On this target, a hemerythrin-like domain-containing protein from Actinomycetes, the binder covers a stretch of helical surface. Hydrophobic side chains lie across the middle of the patch, with charged and polar ones around them. The structures and binding effects described here all come from computation, and none is an experimental finding.

The target sequence: MPAVPDRLAAWGQQLVETHDRLRDELDRLLDELDETSALTPDLRSHCVAFCGAVGRHHTSEDGTAFPALAAQYPELQDTLDGLARDHHVVAGILQSIDAVLTGSDDLAQARSDIDGLAAILESHFRWEERAIVAALDGLAEPGLTAERLFGREV

The starting design, a 75-residue minibinder: DKEKKILIKSFKYILKREKDKEKKFLIKKIIEFIKDGEKSKDVEEYLKISDKLFKNYTPTFLKENLKDYILKLAQ

Here is the predicted structure of the unmutated complex.
Amino acid sequence: MPAVPDRLAAWGQQLVETHDRLRDELDRLLDELDETSALTPDLRSHCVAFCGAVGRHHTSEDGTAFPALAAQYPELQDTLDGLARDHHVVAGILQSIDAVLTGSDDLAQARSDIDGLAAILESHFRWEERAIVAALDGLAEPGLTAERLFGREV
Amino acid sequence: DKEKKILIKSFKYILKREKDKEKKFLIKKIIEFIKDGEKSKDVEEYLKISDKLFKNYTPTFLKENLKDYILKLAQ
């Protein structure tokens, strides 16, 4: 319960943990897609919830984590701008998946799109972690939480 | 060799969505490079192809991950 002191000082570790939760959920989602013969309502709901979690994660980074990093480390601005632009690529993929999930029963297309999302997210997570984990560990701004920085729900 | 697989899959997915013929050609050449794994003989050529593709191209994660991969091969 109160893991607050040392873990709050390690925001880079919290980013990795947030990404690991998304990695694990995505793996489970892909397993479900491989084990079904149809896009059931429960599976659609799971896909939508996952895409929402990714979207919230990137929105929180763009709105809180990246501005906090830029304020403390102005030399990272170009890197942070690139990461934010990469979030637009992911957002486009999420929109395409949403269109398939709301507009069709096409399991094969949904599976293919989510598999593509998985590859893109892993590439993005690896680069982001290399780029900003150390800087996140050095953040001194008070009043930050994992929810505000990374969109992680309790 | 998980990084290799992730890069190939990422570039294949981007290729599927790309509409510009010149960019598609460059992405295909990059996928060939990653699959082939040729070392010093091919590195300069693929650095030139990479530079040409990424001059005005996002996503930056592909650029940076490919650069990292190429550097590990060229050492």

The binder's first helix lies along target residues including I93, A119, I120 and E122. Its fourth helix and the loop before it reach the target's D86, V89, W127 and R130. All mutations are in the binder, and any residue numbered above 75 belongs to the target. Each variant is built on the running best and compared with it.

## Position 3

What does E3D, a shorter acid in the first helix, do? Predicted affinity stays about the same. E3 only grazes the target's R126, while D3 forms a salt bridge with it. An ion pair at the edge of an interface competes with water, which may be why it adds so little. The starting design remains the running best.

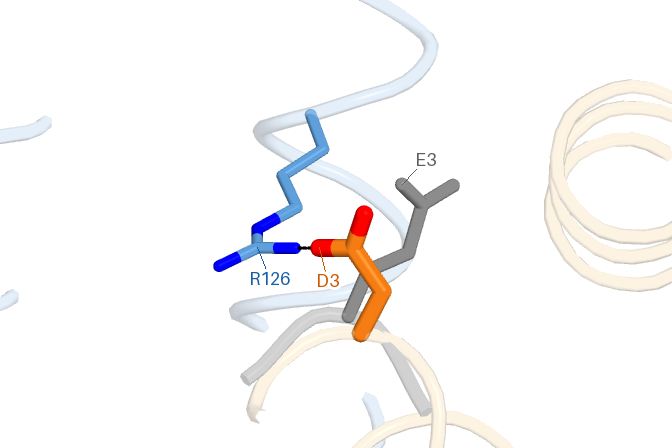
E3D beside target R126, with the old side chain in gray, the new one in orange and the target in blue. These views use one predicted model apiece and draw its polar contacts as dashes; the description keeps to bonds found in a majority of the models.

## Position 59

How does P59A fare in the loop? It scores level with the starting design and is not kept. Proline rests against the target's V89, whereas alanine just brushes V89 and D86, and the binder's D68 also leaves R130. The proline ring appears dispensable.

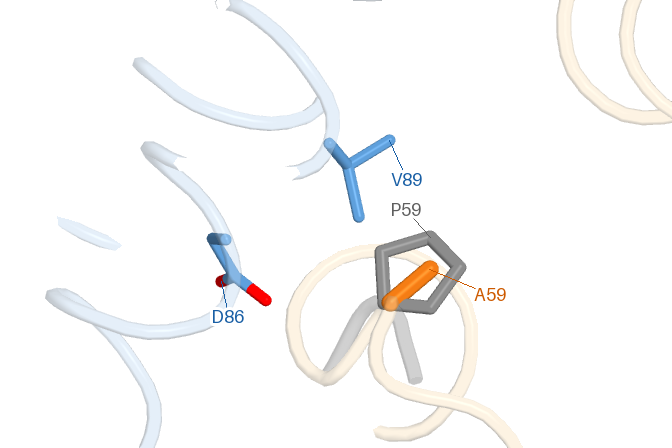
P59A with target D86 and V89.

## Position 13

What happens when Y13F removes a hydroxyl from the first helix? The variant is predicted to bind better. Both rings pack against the target's I93, G116 and I120, and the binder's R17 now also meets I93. That patch is nonpolar and the tyrosine has no hydrogen bond to the target, so phenylalanine probably spares the cost of taking a hydroxyl out of water. This becomes the running best.

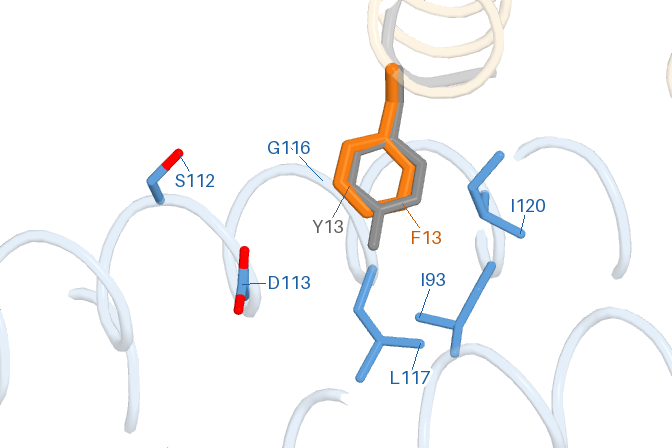
Y13F among target residues including I93, G116 and I120.

## Positions 57, 59 and 60

What comes of combining Y57L and P59M in the loop with T60S in the fourth helix? Predicted affinity rises. Neither residue at 57 holds a steady target contact, and methionine covers the target's V89 as proline does. Serine retains threonine's hydrogen bonds to D86, packs against G82, and hydrogen bonds to W127 where threonine only packs. A smaller side chain may place its hydroxyl better, though no mutation can be credited separately. All three join Y13F in the running best.

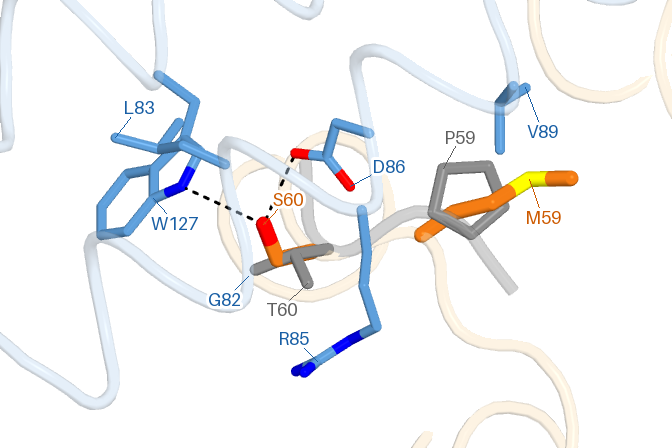
T60S and P59M near target G82, D86, V89 and W127.

## Positions 10, 17 and 68

How do S10T, R17I and D68G work together? The variant is predicted to bind worse and is dropped. Threonine preserves serine's hydrogen bond to the backbone of target A119, but I17 gives up the contact with I93, and G68 the one with R130. Those losses could matter, as could glycine's tendency to loosen a helix.

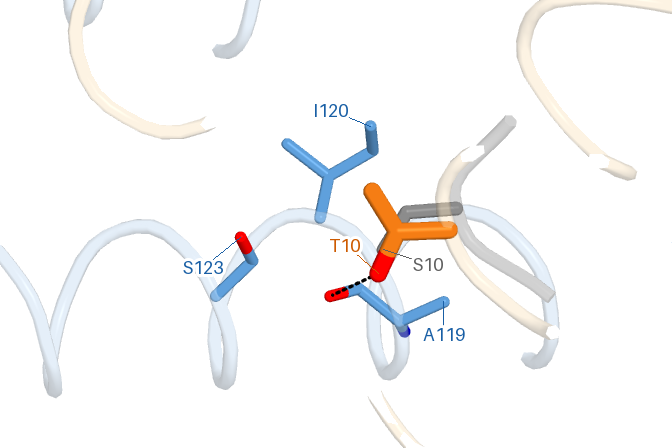
S10T beside target A119, I120 and S123.

## Position 6

What does I6K do in the first helix? Predicted affinity falls sharply. Isoleucine packs against the target's E122, S123 and R126, while lysine holds only E122, adding a salt bridge to it. The charge pair seems a poor trade for a branched hydrophobic group that fits against the target helix. I6 stays.

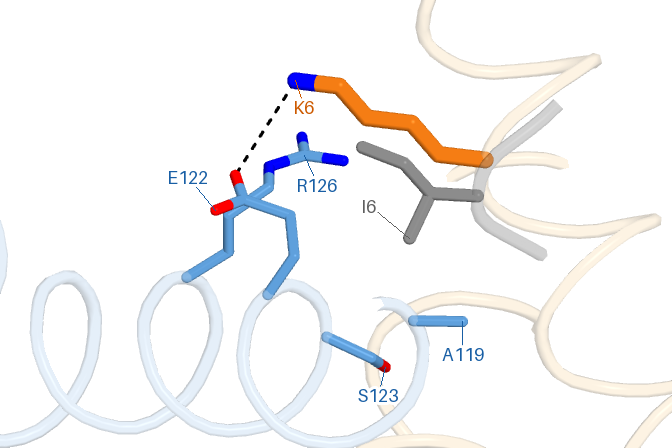
I6K with target A119, E122, S123 and R126.

## Positions 2, 10 and 64

What follows from K2Y, S10W and E64M? This variant scores far below the running best and is discarded. It has no reliable modelled placement, so its contacts are unknown. In the running best, K2 is near the target's R126, S10 bonds to the A119 backbone, and E64 meets W127 and R130. Tryptophan may be too large for serine's place, but it is not tested alone.

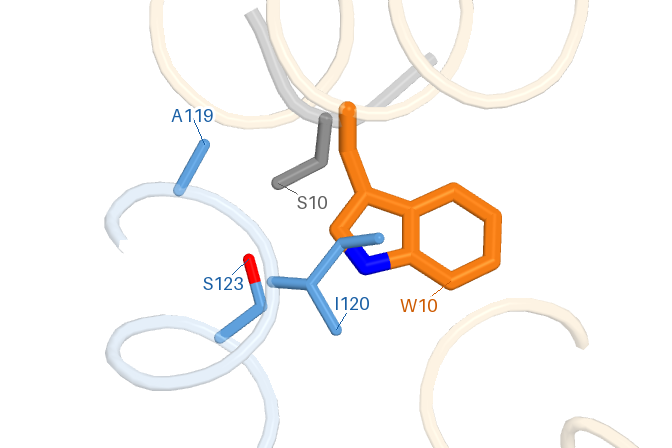
S10W near target A119, I120 and S123.

## Position 6 with alanine

How does the binder respond to I6A? It is predicted to bind much worse, so isoleucine remains. In place of the packing against target E122, S123 and R126, alanine makes only glancing contact with A119, E122 and S123. Since no charge is introduced, the result points to a need for nonpolar bulk here.

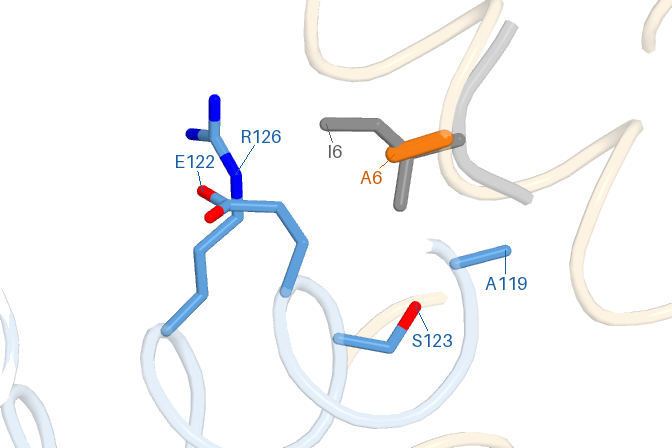
I6A facing target A119, E122, S123 and R126.

## Position 2

What is the effect of K2R, near the binder's amino terminus? Predicted affinity is essentially unchanged. Arginine, like lysine, puts a positive charge close to the target's R126, so the chemistry is similar. The binder's E64 and D68 lose contacts with R130 at no evident cost. K2 is retained.

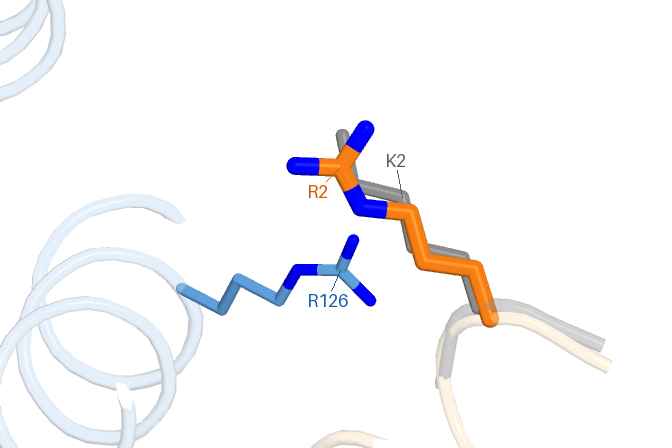
K2R next to target R126.

## Position 68

What does D68E do in the fourth helix? The variant scores about the same as the running best and is not adopted. Aspartate packs against the target's R130, and the longer glutamate adds a salt bridge, while the binder's E64 loses its backbone hydrogen bond to that arginine. The changes may cancel, or this edge may contribute little.

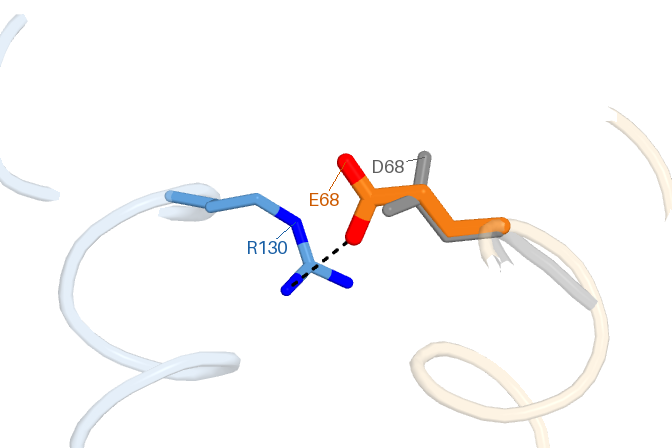
D68E next to target R130.

## Positions 2, 13 and 61

What happens with K2R, F13Y and F61K together? Predicted affinity decreases steeply, and the variant is set aside with no dependable binding arrangement. K2R is neutral alone, and F13Y undoes an earlier gain. F61 sits against the target's D86, I120, S123, H124 and W127, so a partly buried lysine charge is a plausible further cause.

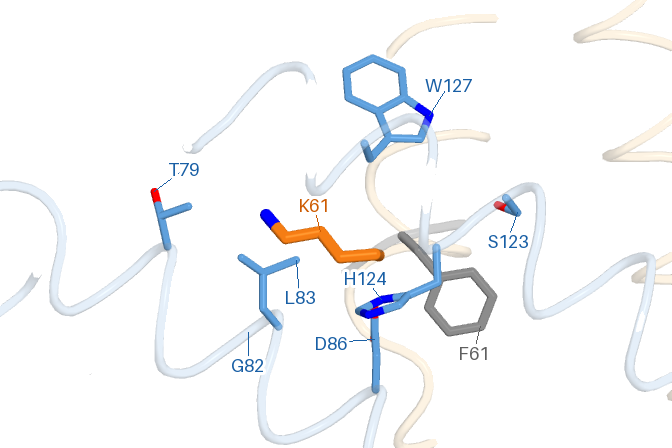
F61K among target residues including D86, S123, H124 and W127.

## Position 58

How does T58L fare in the loop? It is predicted to bind far worse, and T58 stays. Threonine only skims the target's R85, D86 and V89, and the leucine variant cannot be placed with confidence. Such light contacts do not explain the drop. Threonine just before a helix often caps it, so the role may be structural.

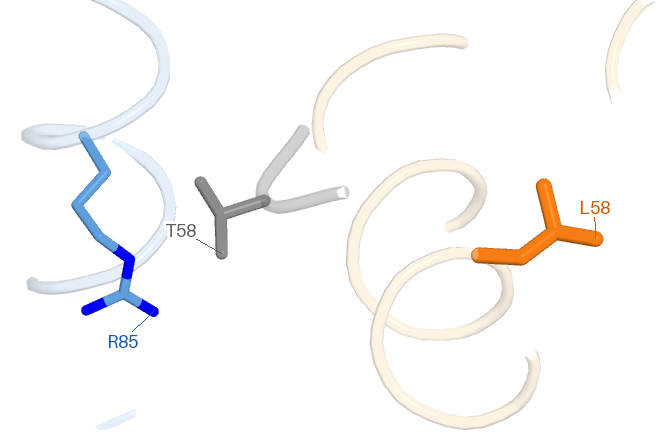
T58L near target R85, with the variant laid onto the earlier design's pose.

## Positions 17, 60 and 61

What do R17Q, S60N and F61A do as a set? They score below the running best and are not carried forward. Q17 lets go of the target's I93. N60 bonds to the G82 backbone but lacks serine's side-chain hydrogen bonds to D86 and W127. A61 still touches S123, H124 and W127 but no longer packs on D86 or I120, which the binder's M59 now reaches. Any of these losses could contribute.

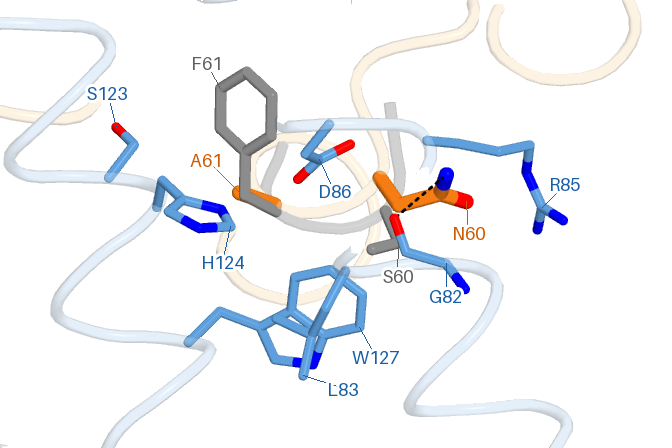
F61A and S60N near target G82, D86, H124 and W127.

## Position 61

What about F61N by itself? Predicted affinity holds roughly steady. Asparagine keeps the backbone hydrogen bond to target D86 and most of phenylalanine's packing, and adds side-chain hydrogen bonds to D86 and S123. It loses I120, which the binder's M59 picks up. Polar bonds seem able to compensate for the ring, though the running best keeps F61.

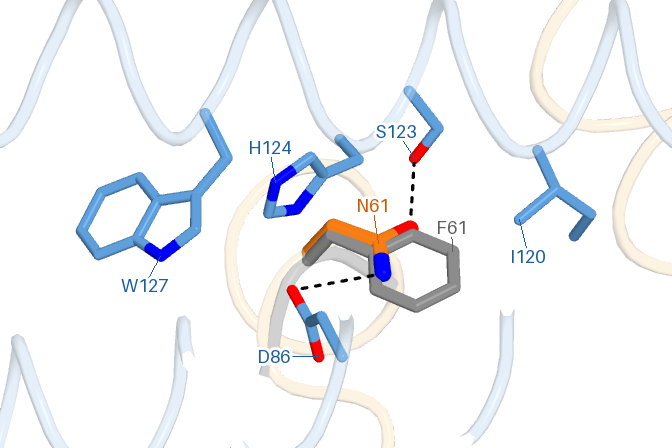
F61N with target D86, I120, S123, H124 and W127.

## Positions 10, 18 and 61

What results from S10V, E18V and F61K? The variant scores far below the running best, with no trustworthy model of the complex, and is dropped. Valine lacks the hydroxyl that S10 offers the target's A119 backbone, while E18 is a loop residue with no lasting target contact. F61K again accompanies a large fall, which is suggestive, but it is never isolated.

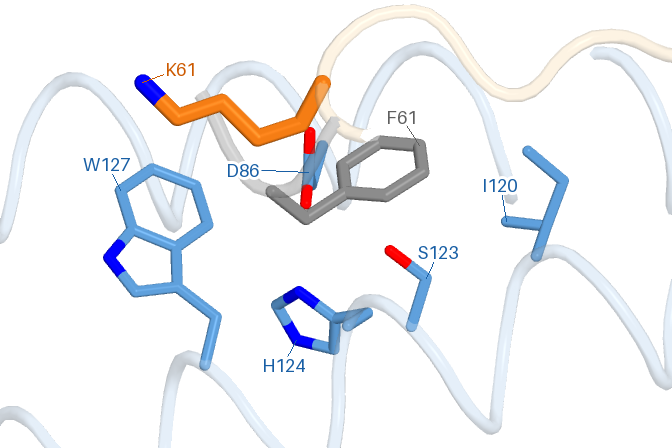
F61K facing target D86, I120, S123, H124 and W127.

## Position 65

What does N65D do in the fourth helix? Predicted affinity falls a long way, so N65 stays. Asparagine hydrogen bonds to the target's R130 and the backbone of S123. Aspartate forms salt bridges with R126 and R130 and still bonds to S123, but no longer to its backbone. The likely problem is that a carboxylate cannot donate a hydrogen bond to a backbone carbonyl. The binder's I6 also loses S123, and S60 its bond to W127.

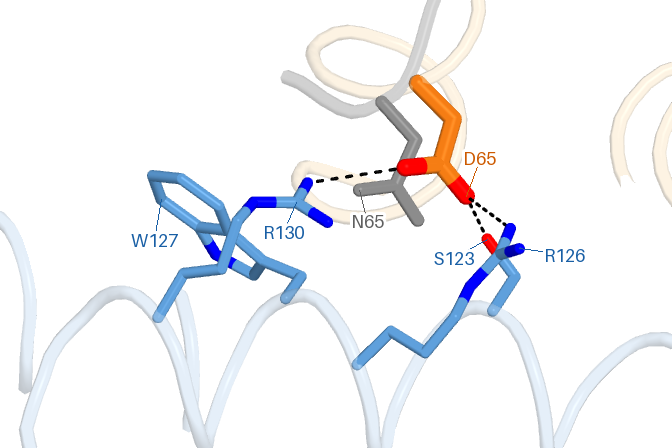
N65D among target S123, R126, W127 and R130.

## Position 2 with leucine

How does K2L compare? It is predicted to bind about as well as the running best and is not kept. Leucine removes the positive charge near the target's R126 and makes only faint contact with it. Any repulsion from lysine is apparently mild, perhaps screened by water.

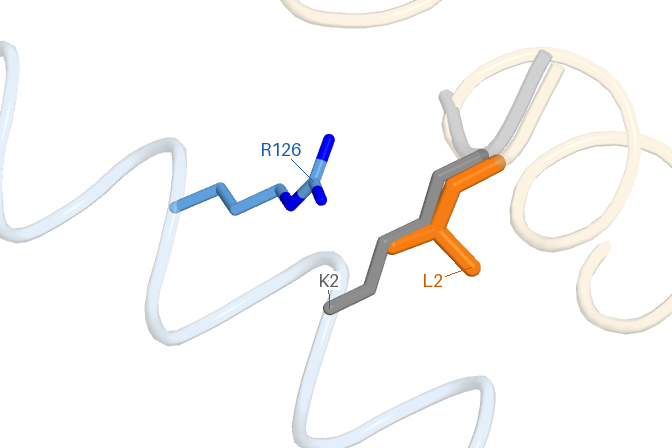
K2L beside target R126.

## Position 6 with valine

What happens with I6V? Predicted affinity barely moves, and I6 is retained. Valine loses the target's R126 but still packs against E122 and S123. Set beside lysine and alanine, this suggests that a branched hydrophobic side chain filling the space against those residues matters more than reaching R126.

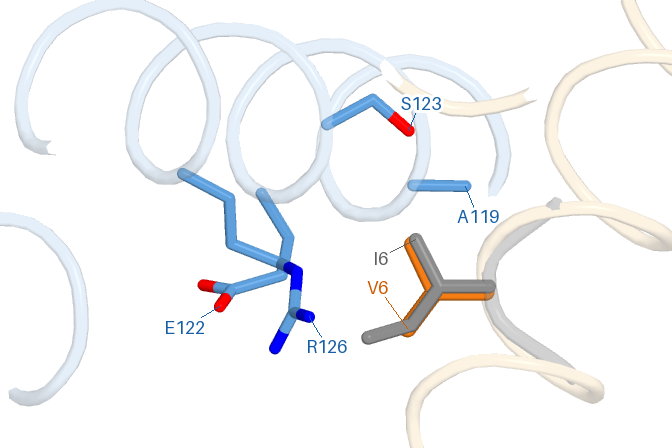
I6V with target A119, E122, S123 and R126.

## Positions 10, 16 and 64

What comes of S10R, K16R and E64T? Predicted affinity decreases greatly, and the variant, whose placement is uncertain, is discarded. The mutations replace S10, which bonds to the target's A119 backbone, K16, which grazes S112, and E64, which meets W127 and R130. Arginine may crowd position 10, although the three effects cannot be separated.

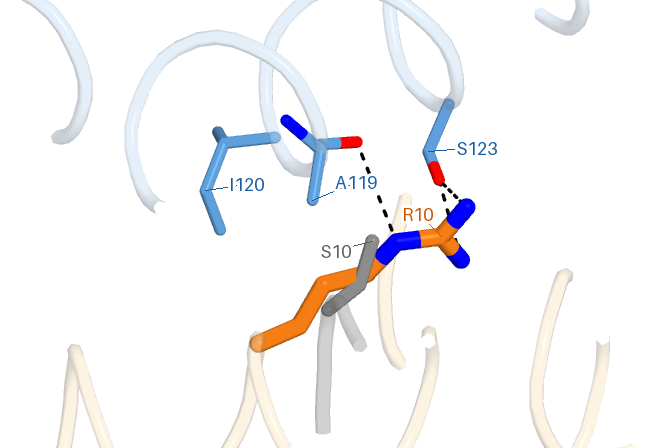
S10R near target A119, I120 and S123.

## The overall best

The best design carries Y13F, Y57L, P59M and T60S. It is predicted to bind far better than the starting design, and its interface is modelled with confidence.

Its sequence: DKEKKILIKSFKFILKREKDKEKKFLIKKIIEFIKDGEKSKDVEEYLKISDKLFKNLTMSFLKENLKDYILKLAQ

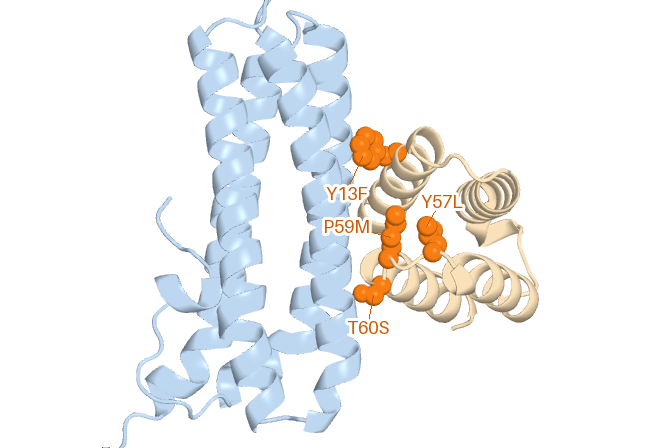
The final complex, with the target in pale blue, the binder in pale orange and the side chains that differ from the start as orange spheres.

## What this target wants

On the binder's first helix, the predictions favor a branched hydrophobic residue at 6, isoleucine or valine, against target E122 and S123. They prefer phenylalanine to tyrosine at 13, over I93, G116 and I120. Serine at 10 is the cautious choice for the A119 backbone, since every replacement scores lower, though always alongside other mutations.

In the loop and fourth helix, the predictions favor keeping T58, with L57, M59 and S60 taken as a set that covers target V89 and bonds to D86 and W127. Position 61 accepts phenylalanine or asparagine against H124 and W127, while position 65 appears to need a side chain that can donate a hydrogen bond to the S123 backbone.

The models argue against lysine or alanine at 6, leucine at 58 and aspartate at 65, and less certainly against lysine at 61 and bulk at 10. New salt bridges bring no predicted gain at the tolerant positions 3 and 68, and accompany large predicted losses at 6 and 65, where they replace close packing or a backbone hydrogen bond.